# An antibody against a Vibrio LysR family regulator

An arginine on one of the target's helices lies between the heavy chain (HC) and light chain (LC) of the starting antibody Fv, with an aspartate and tyrosines nearby. The target is a LysR family transcriptional regulator from Vibrio, possibly a single domain of it. All structures and outcomes here are computed predictions, not assay results.

Target sequence: MENTDFSLIPYFVVMMEDLSISNTAKRFGVSQPAVSKALSRLKETYDDPLFVKTKDGYRPSRFCYDIYPQIKQAYDAFESTFPNKRKFDPSKIDRSFNVACIR

Starting antibody: VH: QVQLVQSGAEVRKPGASTKVSCKASGYTFTNYYIHWVRQAPGQGLEWMGIIFTIFGDTTYAQKLQGRVTMTRDTSTSTVYMELSSLRSEDTAVYYCAREKLRPVASEPGLDYWGQGTLVTVSS VL: QSVLTQPSSVSGTPGQRVTISCSGSSSISGNGGINWYQQLPGTAPKLLIYGNNKRPSGVPDRFSGSKSGTSASLAISGLQSEDEADYYCAAYDDASFRTVFGGGTKLTVL

Structure prediction before any mutation:
């Protein structure tokens, strides 16, 4: 756990669901190189290839399938703590209330 | 109690298809892969394929690629195996079996098996 | 196209220790371990050993597994007549998601 950057977990979740760097980049509003960098850091964190590029696109490793339900459950539980949000939108959150609830 | 209950025995003619079901109960269906394994009379176990139950992603035995299709219905906790273009050598008992998703270095094991479904292919 | 090789048959007498070998050229050394399955006549296979040497709950400790290099063994000590069954080793290829069963070994208790 010591090397885990939890900000990378959403990239794992979306990649497992879409298997597309370009689609993942669109969903997060970032560049494709930024997604590739996030995935490289996840690969180091888990010491596993995670997503293997084939001629037909990306394929998850066995390890990706093995951990996906636990990671997804944790991610969904965390996301559920934001009142308005399956789609977190900072412009809709009262910051003072949000700080009291989160911290 | 964990159960994998399979559909009943079938008799098919060569060239037809068969679809065997495997209904899981007593555990969280999406925490497990499902495998299909068959056994021809007097022969050993032959692995047919694996399905990841959350997405339905599959890998099939090379010899069966193009003739086998595995699907699942998470709302009923059921997997299906369909084998097409049947030949007499496809006569076998067909088993489903579960394997826990394990992120640690523990090894895969097929810890619960269905009762088996005899599929007989005869002219 | 990995192959796991088992002897076709092994025999022993009650009370003895028997071993069943399982060898593969490179597939046994993968990330997965060797699993062993027992199949009594007319029944579905039952998981006997997983991860080379671990026993599921309910499997007697007279069943044990080991692995060395490209070879694995199932040992049955204190052989009993009810141990007469077919035994299969299996390995998993993480890269291809494929499982390979050995050809099976018929254990006869004399």
């Amino acid at each position: 756990m010591e090397n885990t950057d939890f900000s990378l977990i959403p990239y794992f979740v979306v990649m497992m669901e879409d298997l597309s760097i370009s689609n993942t980049a669109k969903r997060f509003g970032v560049s494709q190189p930024a997604v590739s960098k996030a995935l490289s850091r996840l690969k180091e964190t888990y010491d596993d290839p995670l997503f293997v590029k084939t001629k037909d696109g990306y394929r998850p490793s066995r390890f990706c399938y093995d951990i996906y339900p636990q990671i997804k459950q944790a991610y969904d539980a965390f996301e559920s703590t934001f009142p308005n949000k399956r789609k977190f939108d900072p412009s809709k959150i009262d910051r003072s209330f949000n700080v009291a609830c989160i911290r | 109690q964990v159960q994998l209950v399979q559909s009943g025995a079938e008799v098919r003619k060569p060239g037809a298809s068969t679809k065997v079901s495997c209904k899981a109960s007593g555990y969280t269906f999406t925490n497990y892969y499902i495998h299909w394994v068959r056994q021809a009379p007097g022969q050993g176990l032959e692995w047919m394929g694996i399905i990841f139950t959350i997405f339905g992603d599959t890998t099939y035995a090379q010899k069966l690629q193009g003739r086998v299709t595995m699907t699942r219905d998470t709302s009923t906790s059921t997997v299906y195996m369909e084998l097409s273009s049947l030949r007499s050598e496809d006569t076998a008992v067909y088993y489903c079996a579960r394997e826990k998703l394990r992120p640690v270095a523990s090894e895969p094991g097929l810890d619960y098996w269905g009762q088996g479904t005899l599929v007989t292919v005869s002219s | 196209q990995s192959v796991l090789t088992q002897p076709s048959s092994v025999s022993g007498t009650p009370g003895q220790r028997v071993t069943i070998s399982c060898s593969g050229s490179s597939s046994i050394s993968g990330n997965g371990g060797i699993n062993w399955y027992q199949q009594l006549p007319g029944t579905a296979p039952k998981l006997l050993i997983y991860g080379n040497n671990k026993r599921p709950s309910g499997v007697p400790d007279r069943f044990s597994g080991s692995k060395s290099g490209t070879s694995a063994s199932l040992a049955i000590s204190g052989l009993q007549s009810e141990d007469e069954a077919d035994y299969y080793c299996a390995a998993y290829d993480d890269a291809s998601f494929r499982t390979v069963f050995g050809g099976g070994t018929k254990l006869t208790v004399l």

Numbering runs sequentially along each chain, and antibody residues carry HC or LC. Each design mutates the incumbent, the best design so far, and is compared with it.

## Design 1

HC Phe52Trp enlarges a ring resting on target Tyr65, and HC Pro103Glu replaces a proline against target Ile67. Predicted binding is unchanged, and neither is kept. The tryptophan additionally reaches target Met16 and Tyr68, but the glutamate only grazes Gln70, and LC Phe97 loses its contacts. Gains and losses may cancel.

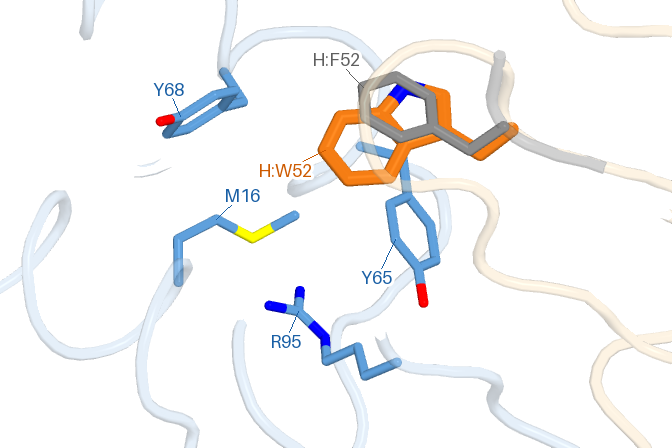
HC Phe52Trp near target Met16, Tyr65 and Tyr68, with the old side chain gray, the new one orange and target residues blue. Dashes in these pictures mark polar contacts in a single prediction; the text goes by what most predictions agree on, which may be fewer bonds.

## Design 2

HC Thr58Asn alters a residue that just brushes target Arg59. Predicted binding stays about level, so the incumbent remains. The asparagine makes no lasting contact, suggesting a peripheral position.

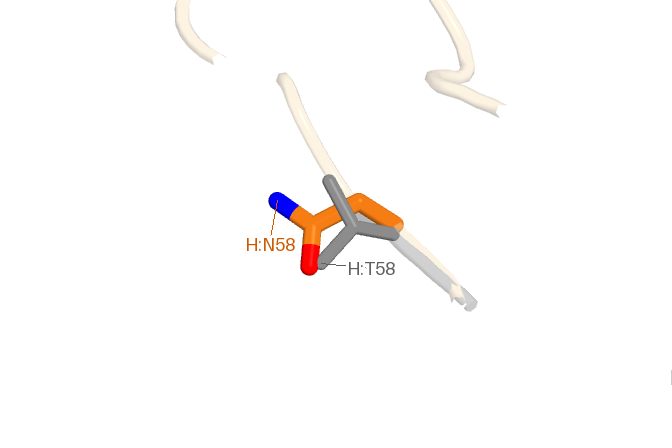
HC Thr58Asn, with no target residue near enough to draw.

## Design 3

HC Thr58Asn is paired with LC Phe97Tyr, which adds a hydroxyl to a ring lying against target Ser61, Arg62 and Tyr65. Predicted binding is reduced. The tyrosine retains only Ser61. Since HC Thr58Asn alone is neutral, the hydroxyl is the likelier cause, perhaps fitting poorly here.

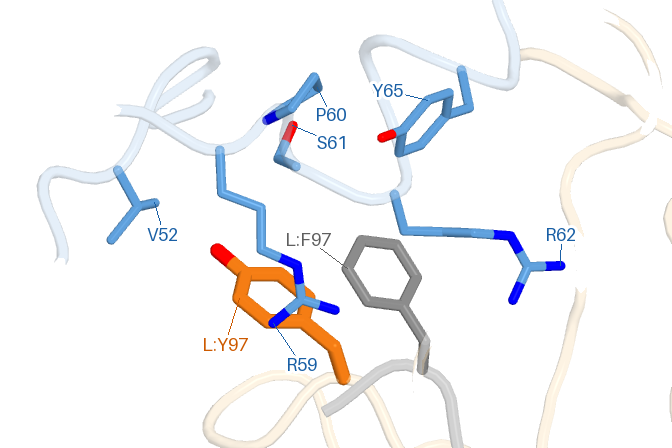
LC Phe97Tyr near target Ser61, Arg62 and Tyr65.

## Design 4

HC Tyr33Asp replaces a tyrosine that hydrogen-bonds to target Arg62 and Asp66 and lies against both and Tyr65. HC Phe55Met replaces a ring touching target Met16 and Tyr68. Predicted binding is sharply reduced, and no reliable complex emerges. Either lost ring could matter, and the new carboxylate might repel target Asp66.

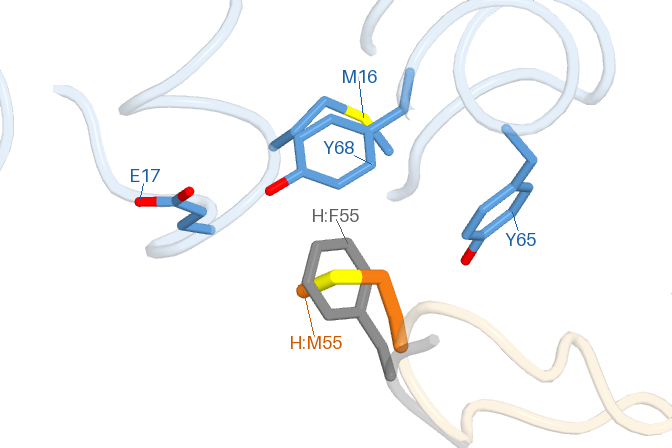
HC Phe55Met near target Met16, Tyr65 and Tyr68.

## Design 5

HC Leu101Trp enlarges a side chain against target Asp66 and Pro69, while LC Tyr92Ser removes a ring from target Arg62. The pair greatly reduces predicted binding. With the docking uncertain, crowding by the tryptophan and exposure of the arginine are both plausible.

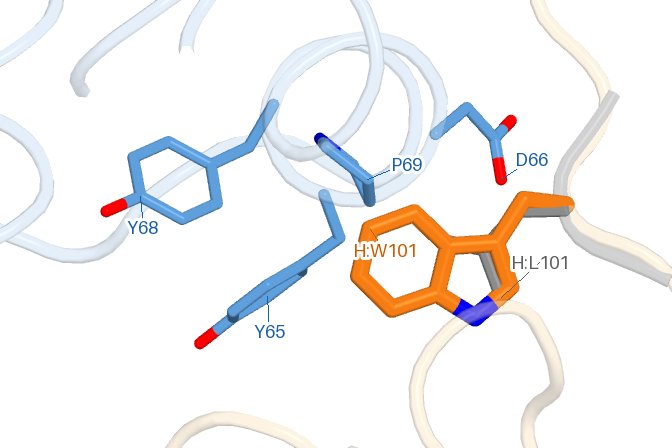
HC Leu101Trp near target Asp66 and Pro69.

## Design 6

HC Phe52Leu changes a contact with target Tyr65, and HC Leu101Ile one with Asp66 and Pro69. Predicted binding is much reduced, leaving no dependable model. Both replacements are hydrophobic, so shape probably matters at one or both positions.

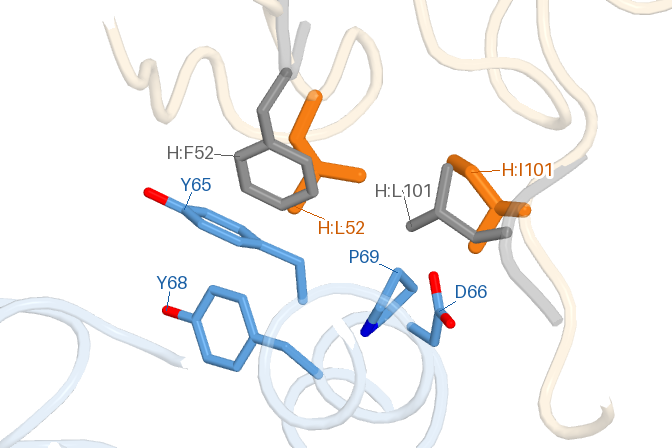
HC Phe52Leu and HC Leu101Ile near target Tyr65, Asp66 and Pro69.

## Design 7

HC Tyr33Thr shortens the hydrogen-bonding partner of target Arg62 and Asp66, and LC Phe97Met replaces the ring beside target Ser61, Arg62 and Tyr65. A large reduction in predicted binding follows, with no trustworthy placement. Threonine's hydroxyl probably cannot reach as far as tyrosine's, though the methionine may share the blame.

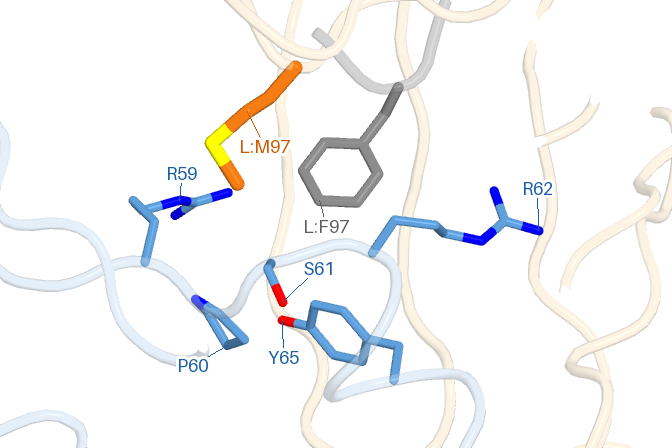
LC Phe97Met near target Ser61, Arg62 and Tyr65.

## Design 8

HC Asn31His changes a residue skimming target Pro69, and HC Tyr33Phe removes the hydroxyl serving target Arg62 and Asp66. Predicted binding is reduced. The histidine still only skims Pro69. The phenylalanine stays against target Arg62 and Tyr65 but forms no hydrogen bonds, the likeliest cost, although this mutation is not tested alone.

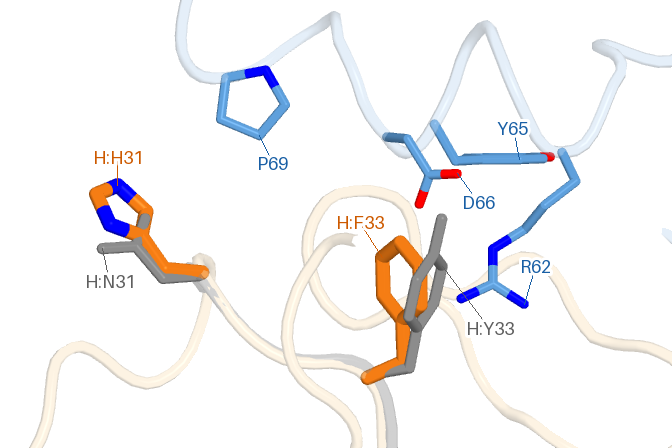
HC Tyr33Phe and HC Asn31His near target Arg62, Tyr65, Asp66 and Pro69.

## Design 9

HC Phe55Ser puts a small polar residue where a ring meets target Met16 and Tyr68. This mutation alone reduces predicted binding severely, and the model finds no convincing complex. The patch appears to need substantial nonpolar cover.

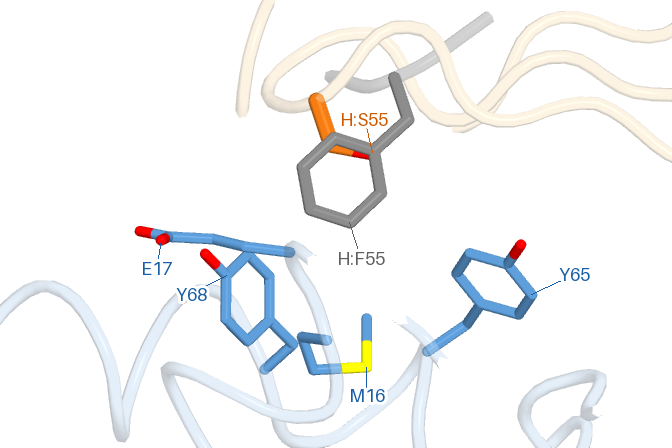
HC Phe55Ser near target Met16, Tyr65 and Tyr68.

## Design 10

HC Tyr33Gly deletes the side chain spanning target Arg62, Tyr65 and Asp66. Predicted binding is drastically reduced, with no secure docking. Ring packing and hydrogen bonding are removed together, which probably explains a heavier loss than in design 8.

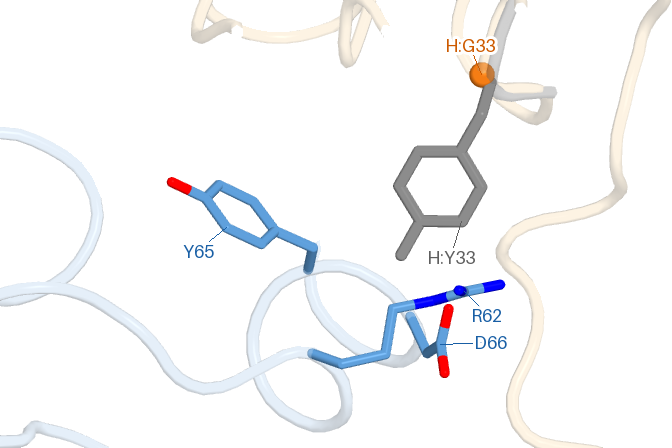
HC Tyr33Gly near target Arg62, Tyr65 and Asp66.

## Design 11

HC Arg102Pro replaces a residue in only glancing contact with target Asp66. The result is strongly reduced predicted binding and an unresolved pose. So slight a contact hardly explains this. Proline restricts the backbone and lacks an amide hydrogen, so it may distort the third HC loop.

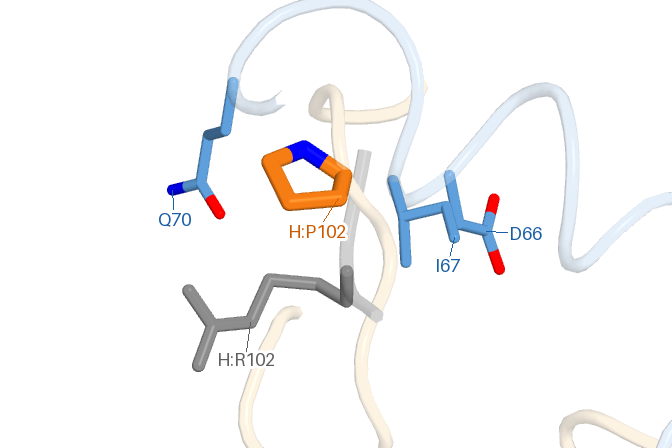
HC Arg102Pro near target Asp66, Ile67 and Gln70.

## Design 12

HC Glu99Asp shortens the acid that forms a salt bridge with target Arg62, and HC Pro103Leu replaces the proline against target Ile67. Predicted binding is far reduced, and no credible complex forms. Aspartate may fall short of the arginine, or leucine may disturb the loop.

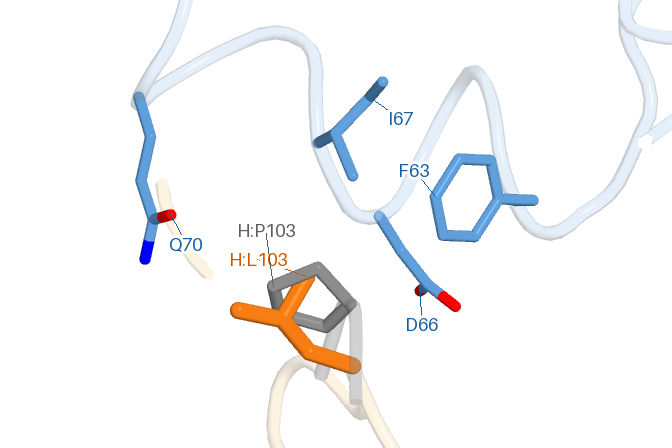
HC Pro103Leu near target Phe63, Asp66 and Ile67.

## Design 13

HC Thr59Ile removes a hydrogen bond to target Arg59, while LC Phe97Lys replaces the ring against target Ser61, Arg62 and Tyr65. Together they reduce predicted binding steeply, leaving the arrangement in doubt. A lysine near target Arg59 and Arg62 could be repelled, though the lost hydrogen bond may contribute.

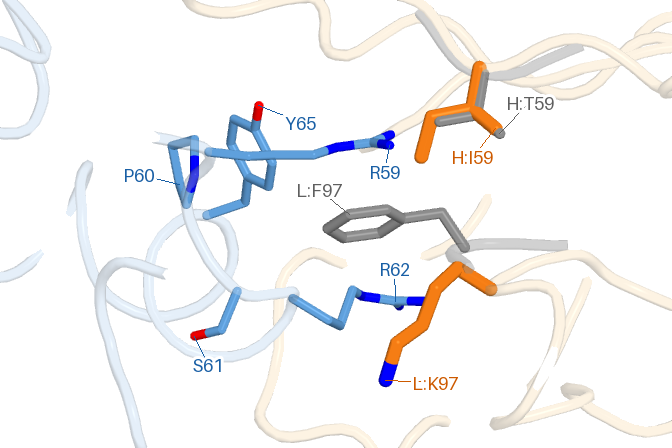
LC Phe97Lys and HC Thr59Ile near target Arg59, Arg62 and Tyr65.

## Design 14

HC Phe55Val shrinks the contact with target Met16 and Tyr68, and LC Asp94Gly removes an acid grazing target Arg62. Predicted binding is heavily reduced, without a reliable pose. Valine may be too small for the patch, consistent with design 9, but the glycine's effect cannot be separated.

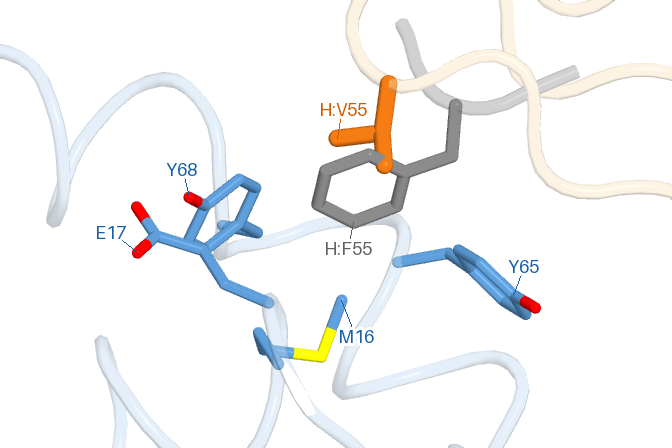
HC Phe55Val near target Met16, Tyr65 and Tyr68.

## Design 15

HC Arg102Ser changes the residue brushing target Asp66, and HC Glu107Leu changes one with no persistent target contact. Predicted binding is improved, and this design becomes the incumbent.

The antibody shifts. The backbone of HC Ser102 hydrogen-bonds to target Asp66, HC Leu107 settles against Arg62, and HC Tyr33 gains a hydrogen bond to the Arg62 backbone, while LC Phe97 loses its contacts. Added nonpolar cover for the arginine and a better-seated loop may both help, but neither mutation can be credited alone.

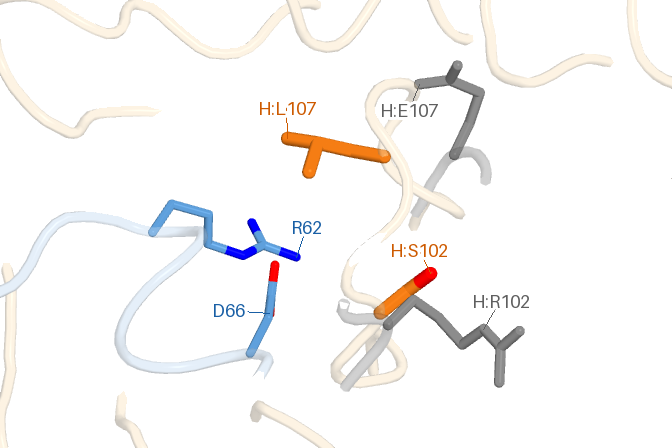
HC Arg102Ser and HC Glu107Leu near target Arg62 and Asp66.

## Design 16

On this incumbent, HC Leu101Gly removes the side chain against target Asp66 and Pro69. Predicted binding is reduced, so the leucine stays. Glycine scarcely reaches Asp66, the antibody moves, and HC Tyr33 trades its hydrogen bonds to target Arg62 for ones to the Tyr65 and Asp66 backbone. The leucine probably helps hold the interface in register.

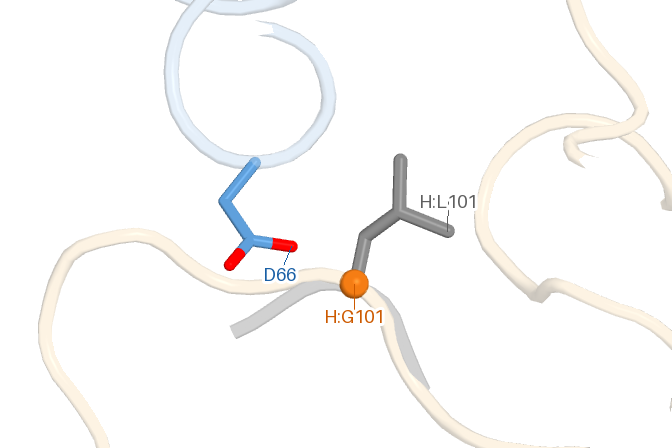
HC Leu101Gly near target Asp66.

## Design 17

LC Tyr92Phe removes the hydroxyl from a ring lying against target Arg62. The mutation improves predicted binding and is kept. The ring stays on Arg62, and LC Phe97 returns to it. LC Asp94 gains backbone-mediated hydrogen bonds with target Arg59 and Arg62, while HC Thr59 and HC Ser102 lose their hydrogen bonds. The hydroxyl seems dispensable, and its removal may let the LC loop seat better.

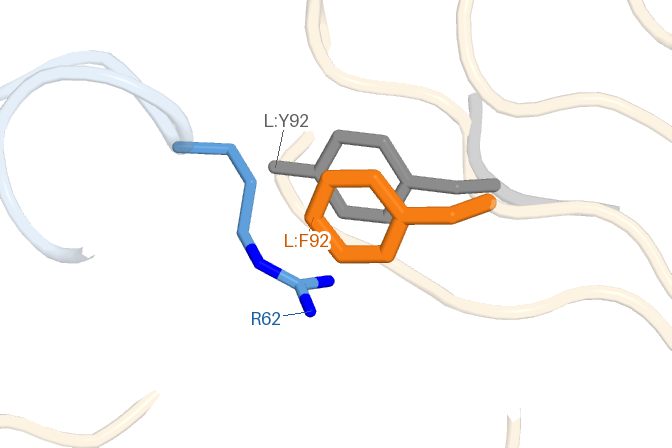
LC Tyr92Phe near target Arg62.

## The final design

Design 17 is the best overall, carrying HC Arg102Ser, HC Glu107Leu and LC Tyr92Phe. Predicted binding is greatly improved over the start, although the modelled interface is only moderately certain.

Final antibody: VH: QVQLVQSGAEVRKPGASTKVSCKASGYTFTNYYIHWVRQAPGQGLEWMGIIFTIFGDTTYAQKLQGRVTMTRDTSTSTVYMELSSLRSEDTAVYYCAREKLSPVASLPGLDYWGQGTLVTVSS VL: QSVLTQPSSVSGTPGQRVTISCSGSSSISGNGGINWYQQLPGTAPKLLIYGNNKRPSGVPDRFSGSKSGTSASLAISGLQSEDEADYYCAAFDDASFRTVFGGGTKLTVL

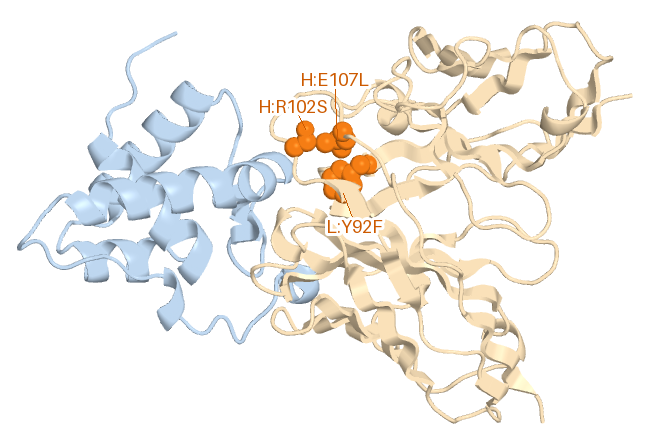
The final complex, with the target pale blue, the antibody pale orange and the mutated side chains as orange spheres.

## What this target wants

The predictions favor surrounding target Arg62 with both polar partners and nonpolar cover. HC Glu99 supplies a salt bridge, and HC Tyr33 links it to target Asp66. HC Leu107, LC Phe92 and LC Phe97 lie against it. Tyrosine is preferred at HC 33, where the hydroxyl has partners, and phenylalanine at LC 92 and probably LC 97.

Along the neighboring surface, the predictions favor HC Phe55 over target Met16 and Tyr68, an aromatic ring at HC 52 against Tyr65, and HC Leu101 against Asp66 and Pro69. HC Ile54 on target Tyr68 and Pro69, and HC Asp57 with Tyr65 and Arg95, complete the modelled interface but remain untested.

The clearest things to avoid are stripping down the side chains at HC 33, 55 or 101 and placing proline at HC 102. Shortening HC Glu99 or putting a positive charge at LC 97 also looks unfavorable, though that evidence comes only from paired mutations.